Student: The target is an AdoMet activation domain-containing protein: MPGGCIGEEKDVTVVRDIHLNLDKRQILRREGIRQQSSVRPEIMALIDELLVNIDDEHLLEPAWAYEISPISRLDQDQLSLAEDVVLHGPVLTSALSDAEELAVVVGTIGPRLEKQVTDYLGGREPLRGLLLDGIGSAAVDSLAQEACKLIQDEASLRGYQASSPFGPGTTGFPITEQWQLFKLVPAAEIGVRLAASGLMVPRKSVSMVIGLGEQVTARERGEACARCNLSKTCLYRWEANNQHIQA

The starting minibinder is: HKTGEEKKREEESRAKEEQILKVVMEELRKIFGDDPENRKEMMKLYYALERFLSKLRKEGLLIQ

Backbone model:
């Protein structure tokens, strides 16, 4: 019998020791510069310089917080969790129809990188600002991938499979649902809060849900991204990276 | 219905965006020069930054 509940805090669902993989080709690809092997040497040199500066100045402070909650009710249009949290969206409920639990994840790389971006834009170096913002988006993508791996490991321990991630602000999962997710996850412990618009602060943050269950099948990331691409608000990846990590 | 303060903030933010875009064009011309063969690449970067700045302006993040 596990008697360890005495003194164990449920709030220890925060992870900070995270290794991020940043690859220049992936950074350019996520900014919409695919297969541009002829990218000017001056641009590549700026990216190299920025990557060194990120390390030297400790601009990345990755962390995520998560909670795995039983799904108490799943209708055509609603998915109910603990603490009276209810998520809406027929695309979401259809995609998670076989899920028995839901992992809710919020992650961030912290505020330092985007503060530096603002400094570049306020000075006479806006190109550096653009490139640094793109690197930040790639870092958030890497953070989300690592969180998905952790959730997949948790699913295996339960005898479950894990779905692809779904984020608020995609087709069929309104950004207003962000407020419901933040009732479950202690995002403030990793320095993430919601603005009145429902967008996260810092901007280089991610929120997502992952379905867990014996019959859950993983969906291709391209399939989820294709549904996002049907929304005109997701025409360029870096414009949408605050709300959706499916890059 | 916008207040006078909201209208002033919007005007300041648009002015800031325009100022930054002028600097962007100057920076890109230094990198790419005036070579017509490089203009397509230069304009791709310019439009990417323009979209980035527009997003910041619309979210109220540009002048703070």
């Amino acid at each position: 019998m596990p008697g360890g509940c005495i003194g164990e805090e449920k709030d220890v669902t925060v992870v900070r020791d995270i290794h991020l993989n940043l690859d220049k080709r992936q950074i350019l690809r996520r900014e919409g510069i695919r297969q541009q092997s002829s990218v000017r040497p001056e641009i590549m040199a700026l990216i190299d310089e920025l990557l060194v500066n990120i390390d030297d100045e400790h601009l990345l402070e990755p962390a995520w917080a998560y909670e795995i909650s039983p799904i108490s009710r799943l209708d055509q249009d609603q998915l109910s969790l603990a603490e009276d949290v209810v998520l809406h969206g027929p695309v979401l409920t259809s995609a998670l129809s076989d899920a028995e639990e839901l992992a809710v994840v919020v992650g961030t790389i912290g505020p330092r990188l985007e503060k530096q971006v603002t400094d570049y834009l306020g000075g006479r170096e806006p190109l550096r600002g653009l490139l640094l913002d793109g690197i930040g988006s790639a870092a958030v993508d890497s953070l989300a991938q690592e969180a998905c791996k952790l959730i997949q490991d948790e699913a295996s321990l339960r005898g479950y499979q894990a779905s692809s991630p779904f984020g608020p602000g995609t087709t069929g999962f309104p950004i207003t649902e962000q407020w419901q997710l933040f009732k479950l996850v202690p995002a403030a412990e990793i320095g993430v809060r919601l603005a009145a618009s429902g967008l996260m602060v810092p901007r280089k943050s991610v929120s997502m849900v992952i379905g867990l269950g014996e019959q859950v099948t993983a969906r291709e990331r391209g399939e989820a991204c294709a549904r996002c691409n049907l929304s005109k608000t997701c025409l360029y990846r870096w414009e949408a990276n605050n709300q959706h990590i499916q890059a | 219905h916008k207040t006078g303060e909201e209208k002033k903030r919007e005007e300041e933010s648009r002015a800031k965006e325009e100022q930054i875009l002028k600097v962007v064009m100057e920076e890109l011309r230094k990198i790419f020069g005036d070579d017509p063969e490089n203009r397509k690449e230069m304009m791709k970067l310019y439009y990417a930054l323009e979209r980035f700045l527009s997003k910041l302006r619309k979210e109220g993040l540009l002048i703070q």

Tutor: Every structure and binding outcome here is predicted rather than measured.

Student: Would the binder bind better or worse after E27R, A48L, F52Y and E59V?

Tutor: Worse, the prediction suggests. The binder's F52, in helix 2, rests against target V117, L121, D133 and W238, while the other three positions make only glancing contact. The variant cannot be placed reliably, and no single substitution can be blamed.

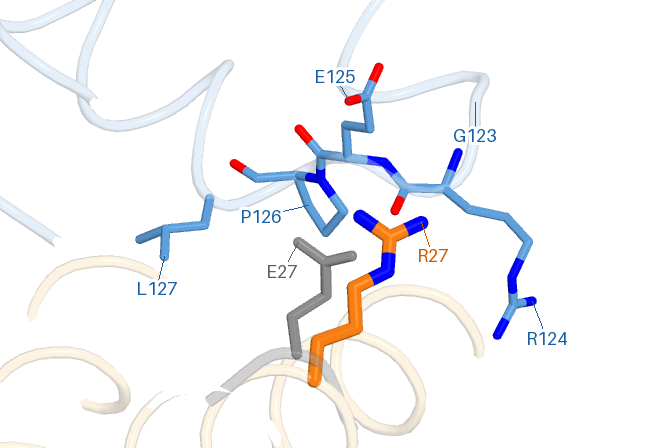
E27R is overlaid on the earlier pose near target R124 to L127, with the old side chain gray, the new one orange and target residues blue. In every panel, a dashed line is a polar contact in that particular model; the text follows the consensus of the predictions, so the two can differ.

Student: Following A48W, L49V, R51I and K55H, how does the binder compare with the running best?

Tutor: It is predicted to bind worse. Binder L49 meets target P126 and L130, and binder R51 forms a salt bridge with target E239. Shortening one and removing the other's charge may hurt, but the new contacts are uncertain.

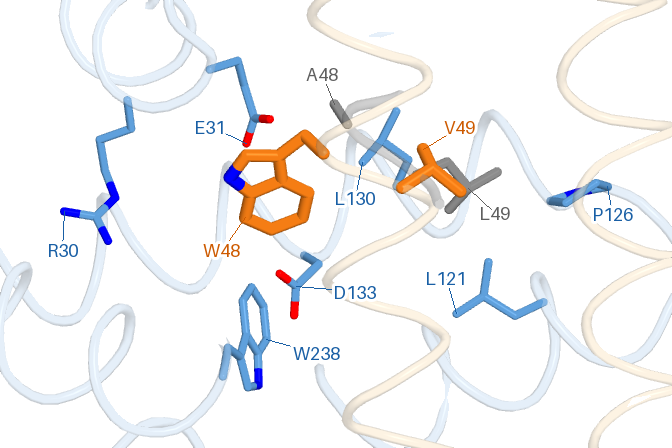
A48W and L49V appear near target P126, L130 and W238.

Student: Does E27P compromise recognition of the target?

Tutor: Yes, predicted recognition suffers. E27, in binder helix 1, only brushes target R124 to L127. No dependable pose emerges, but proline lacks a backbone hydrogen-bond donor and may disturb the helix.

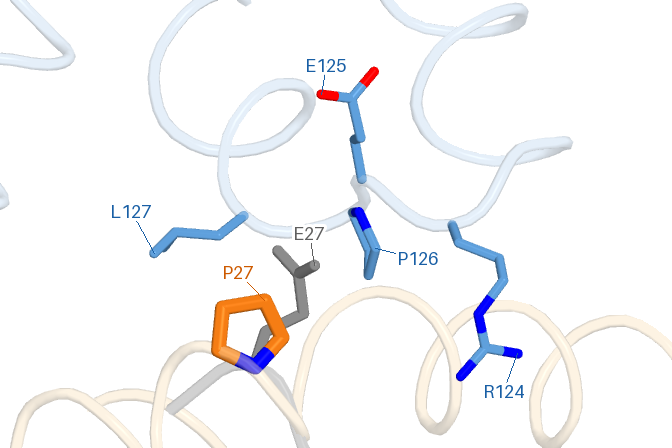
E27P is overlaid on the earlier pose beside target R124 to L127.

Student: Do V23I, R51V, K55R and E59W improve binding?

Tutor: No, they make predicted binding worse. Binder V23 lies against target R124 and P126, and valine at binder position 51 cannot keep the salt bridge to target E239. With the variant's placement unresolved, the cause stays open.

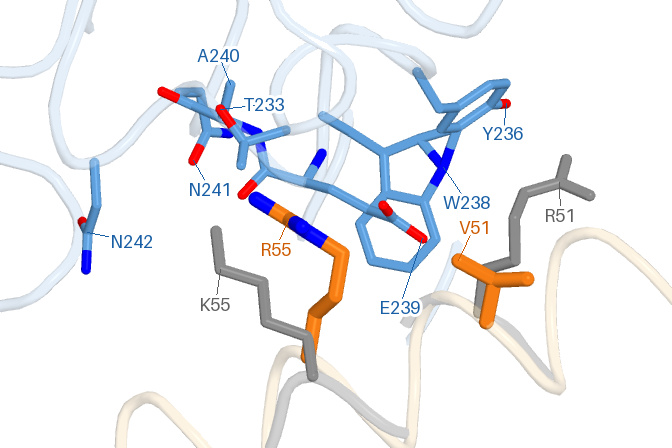
K55R and R51V are overlaid on the earlier pose near target W238 to N241.

Student: Does E27V make this a weaker binder?

Tutor: Yes, weaker in the prediction. Glutamate's light contacts with target R124 to L127 don't explain it, and valine's are unclear. Its branched side chain may suit the helix poorly.

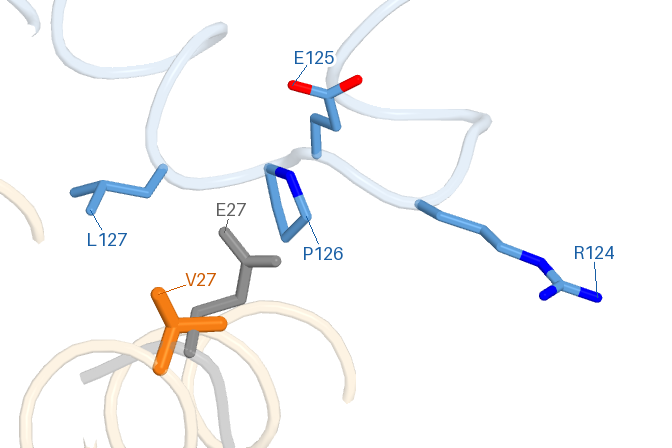
E27V appears beside target R124 to L127.

Student: Is binding lost with E41L, K44R, L45Y and R51K?

Tutor: Yes, predicted binding declines. Binder L45, in helix 2, sits against target I43, and tyrosine may be too bulky there. That is tentative, given several substitutions and no trustworthy pose.

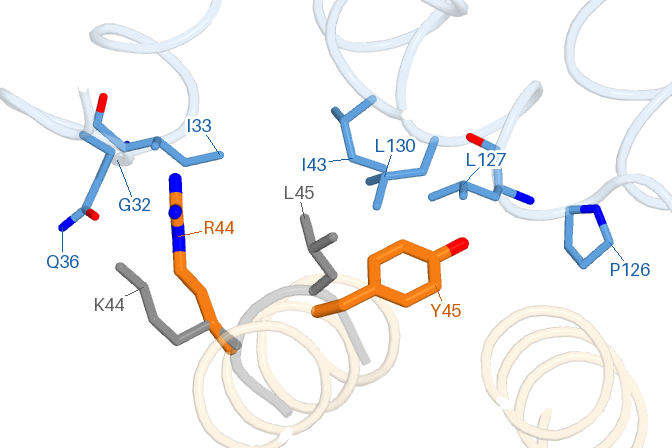
L45Y and K44R are overlaid on the earlier pose near target G32, I43 and L130.

Student: Would binding be better or worse after V23K, N38E, L49K and E59K?

Tutor: Worse, as modelled. Binder V23 and L49 both contact target P126, and the leucine also reaches target L130. Lysines probably suit that nonpolar patch poorly, though where they settle is uncertain.

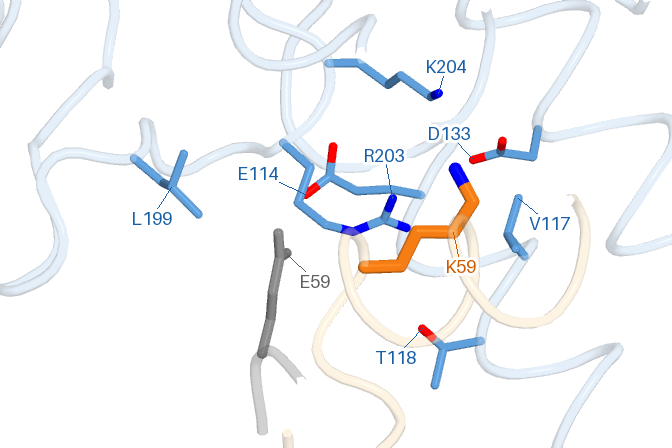
E59K is overlaid on the earlier pose near target L199 and R203.

Student: Following L53E, how does the binder compare with the running best?

Tutor: It is expected to bind worse. Binder L53, in helix 2, makes a hydrophobic contact with target L121. The variant has no clear placement, but burying a carboxylate there would presumably be costly.

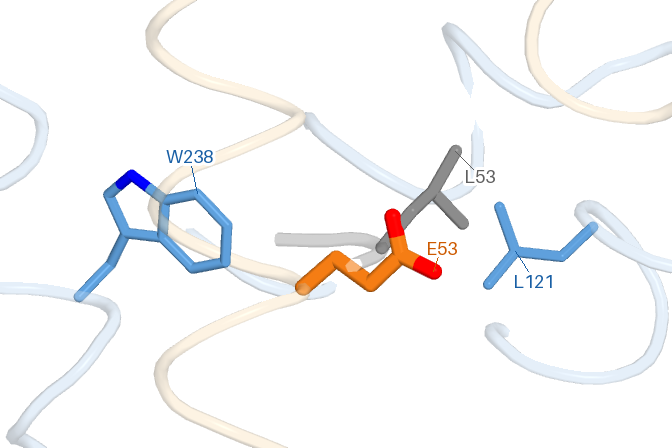
L53E is overlaid on the earlier pose near target L121 and W238.

Student: Does K55R alone compromise recognition?

Tutor: No, predicted recognition improves greatly, and this becomes the running best. In helix 2, lysine grazes target W238, A240 and N241, whereas arginine grazes target D133. Elsewhere, binder E27 now rests on target E125, and binder F32 on target I43.

Arginine's broad, positively charged tip may favor the acidic neighbor and help seat the binder, though such light contact hardly explains so large a gain. K55R also appears in step four, where its companions apparently mask the benefit.

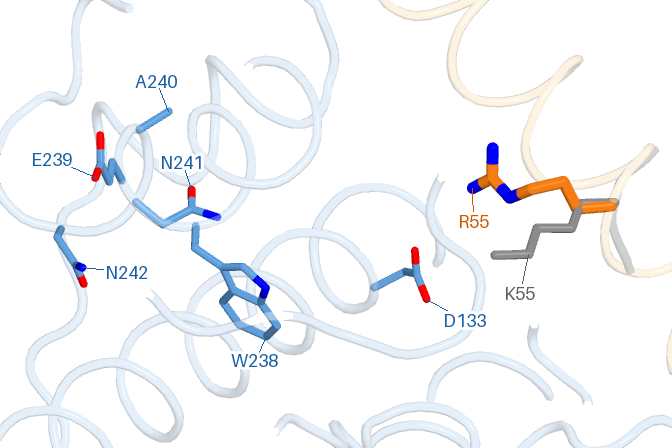
K55R appears with target D133 and W238 to N242.

Student: With K55R carried forward, does L56W improve binding?

Tutor: No, it makes predicted binding far worse. Binder L56 leans on target R203, and tryptophan adds target V117, T118 and L121. However, binder V23, V24 and E27 lose their packing against target R124, L127 and E125, respectively. The large ring on helix 2 seems to gain its contacts at helix 1's expense.

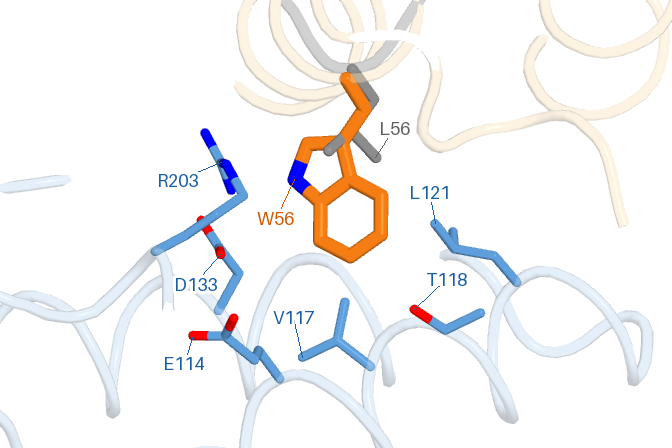
L56W appears among target V117, T118, L121 and R203.

Student: Do I20D, I31K, R51K and E59W make this a weaker binder?

Tutor: Yes, much weaker by prediction. Binder I20 covers target L121 and P126, while binder I31 has a backbone hydrogen bond to target R40 and nestles against target E42 and I43. Replacing both isoleucines with charged residues plausibly undermines helix 1's packing, although no reliable pose shows this.

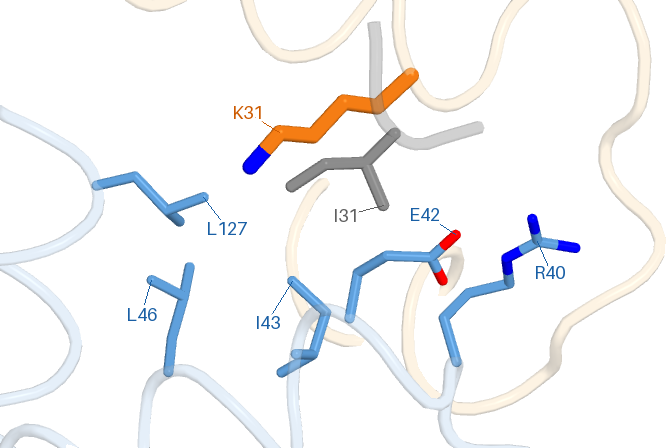
I31K is overlaid on the earlier pose near target R40, E42 and I43.

Student: Is binding lost with I31V, K44R, L49P and L61I?

Tutor: Yes, computed binding declines sharply. Binder I31, L49 and L61 contact target I43, L130 and R203, respectively, and their replacements cannot be located with confidence. Proline within helix 2 is a reasonable suspect, but this step doesn't isolate it.

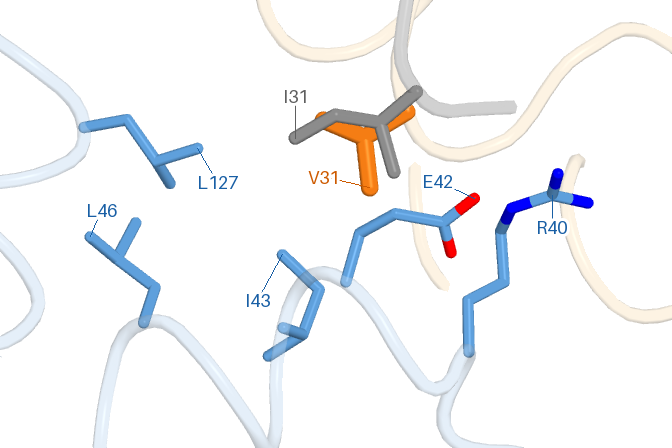
I31V appears near target R40, E42 and I43.

Student: Would the binder do better or worse after V24W, K44T, A48H and F52W?

Tutor: Far worse, according to the prediction. Binder V24 fits against target P126 and L127, and binder F52 against target V117, L121 and D133. Tryptophans might overcrowd both sites, though the resulting arrangement is unresolved.

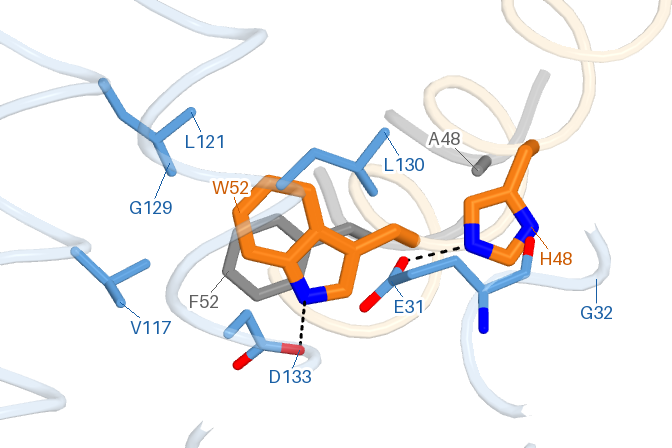
F52W and A48H appear near target E31, L121, L130 and D133.

Student: Following L28F, F32Y, K44I and L56K, how does binding compare with the running best?

Tutor: It is predicted to be far worse. Binder F28 keeps target L127 and binder I44 gains packing on target G32, but binder Y32 loses target I43 and binder K56 loses target R203. Binder V24 and E27 also lose contacts along target E125 to L127. These losses apparently outweigh the gains, including a hydrogen bond from binder E41 to the backbone of target R40.

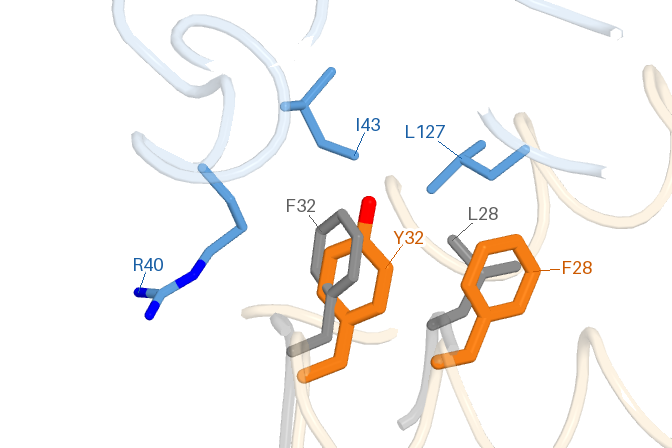
F32Y and L28F appear with target R40, I43 and L127.

Student: Does F52H compromise recognition?

Tutor: No, predicted recognition is about the same, so the running best stays. Phenylalanine's packing against target V117, L121 and D133 gives way to histidine's hydrogen bonds with target E31 and D133. The binder shifts, bringing its L53 onto target L130 while its V23 and E27 lose some packing. The polar ring suits those carboxylates, but gains and losses seem to cancel.

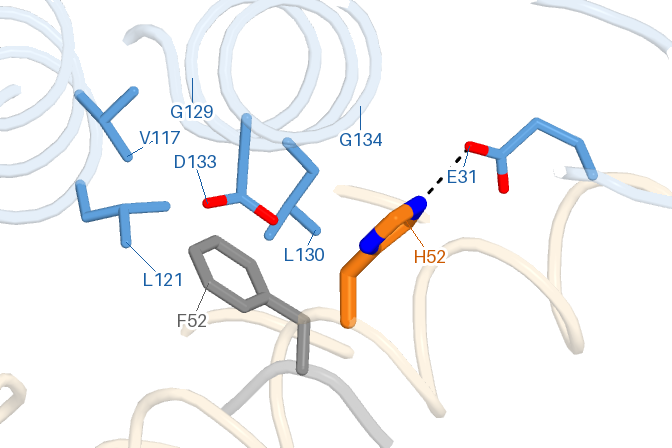
F52H appears among target E31, V117, L121 and D133.

Student: Do A48H, F52H, K58M and E59H improve binding?

Tutor: Yes, predicted binding improves, and all four are kept. Binder position 48 moves from target L130 to target E31 and G32. Binder H52 again hydrogen-bonds to target E31 and D133, and now lies against target L130. Binder position 58 has no lasting contact before or after, and 59 loosens its contact with target L199.

As the pose shifts, binder L53 trades target L121 for L130, and binder V23 and V24 lose some packing. Since F52H alone is neutral, its companions presumably contribute, but none can be credited individually.

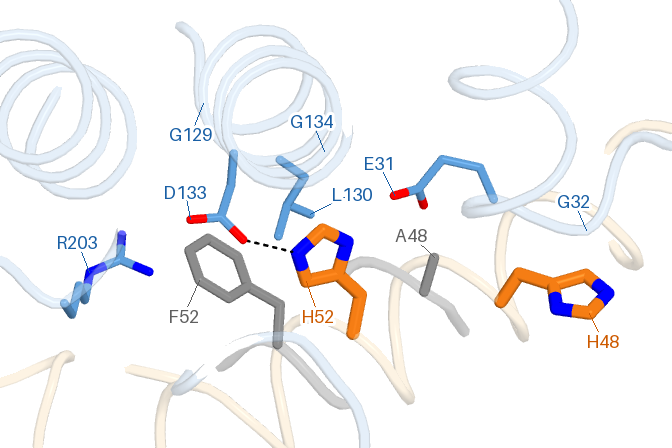
F52H and A48H appear near target E31, G32, L130 and D133.

Student: Which design comes out best overall?

Tutor: The one carrying A48H, F52H, K55R, K58M and E59H, which has a confidently modelled interface and is predicted to bind far better than the start: HKTGEEKKREEESRAKEEQILKVVMEELRKIFGDDPENRKEMMKLYYHLERHLSRLRMHGLLIQ

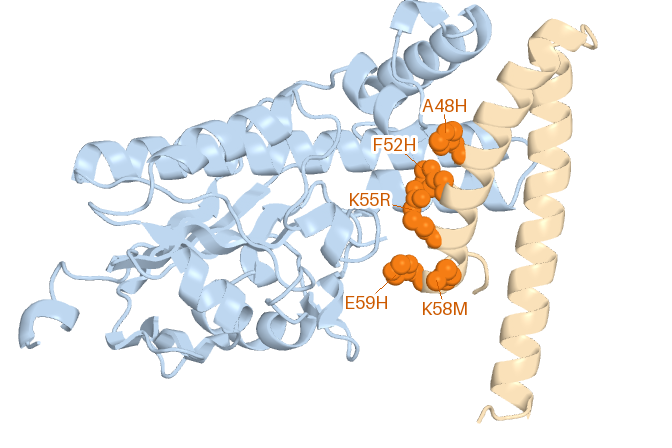
The whole final complex shows the target in pale blue and the binder in pale orange, with side chains that differ from the start as orange spheres.

Student: What does this target want from a binder?

Tutor: The predictions favor a largely hydrophobic face on both helices. Binder I20, V23, V24 and L28 cover the target's P126 and L127 patch, where binder E27 hydrogen-bonds to the L127 backbone. Binder I31, F32 and L45 cover the region of target R40 and I43, binder L49 and L53 meet target L130, and the binder's loop residue L61 rests on target R203.

Near target E31 and D133, they favor polar partners: arginine at binder position 55, the clearest single gain, and histidines at 48 and 52, favored only as part of a group. They disfavor proline or valine at binder position 27, glutamate at 53 and tryptophan at 56. More tentatively, they argue against charging the hydrophobic face or gaining contacts through bulk that loosens helix 1.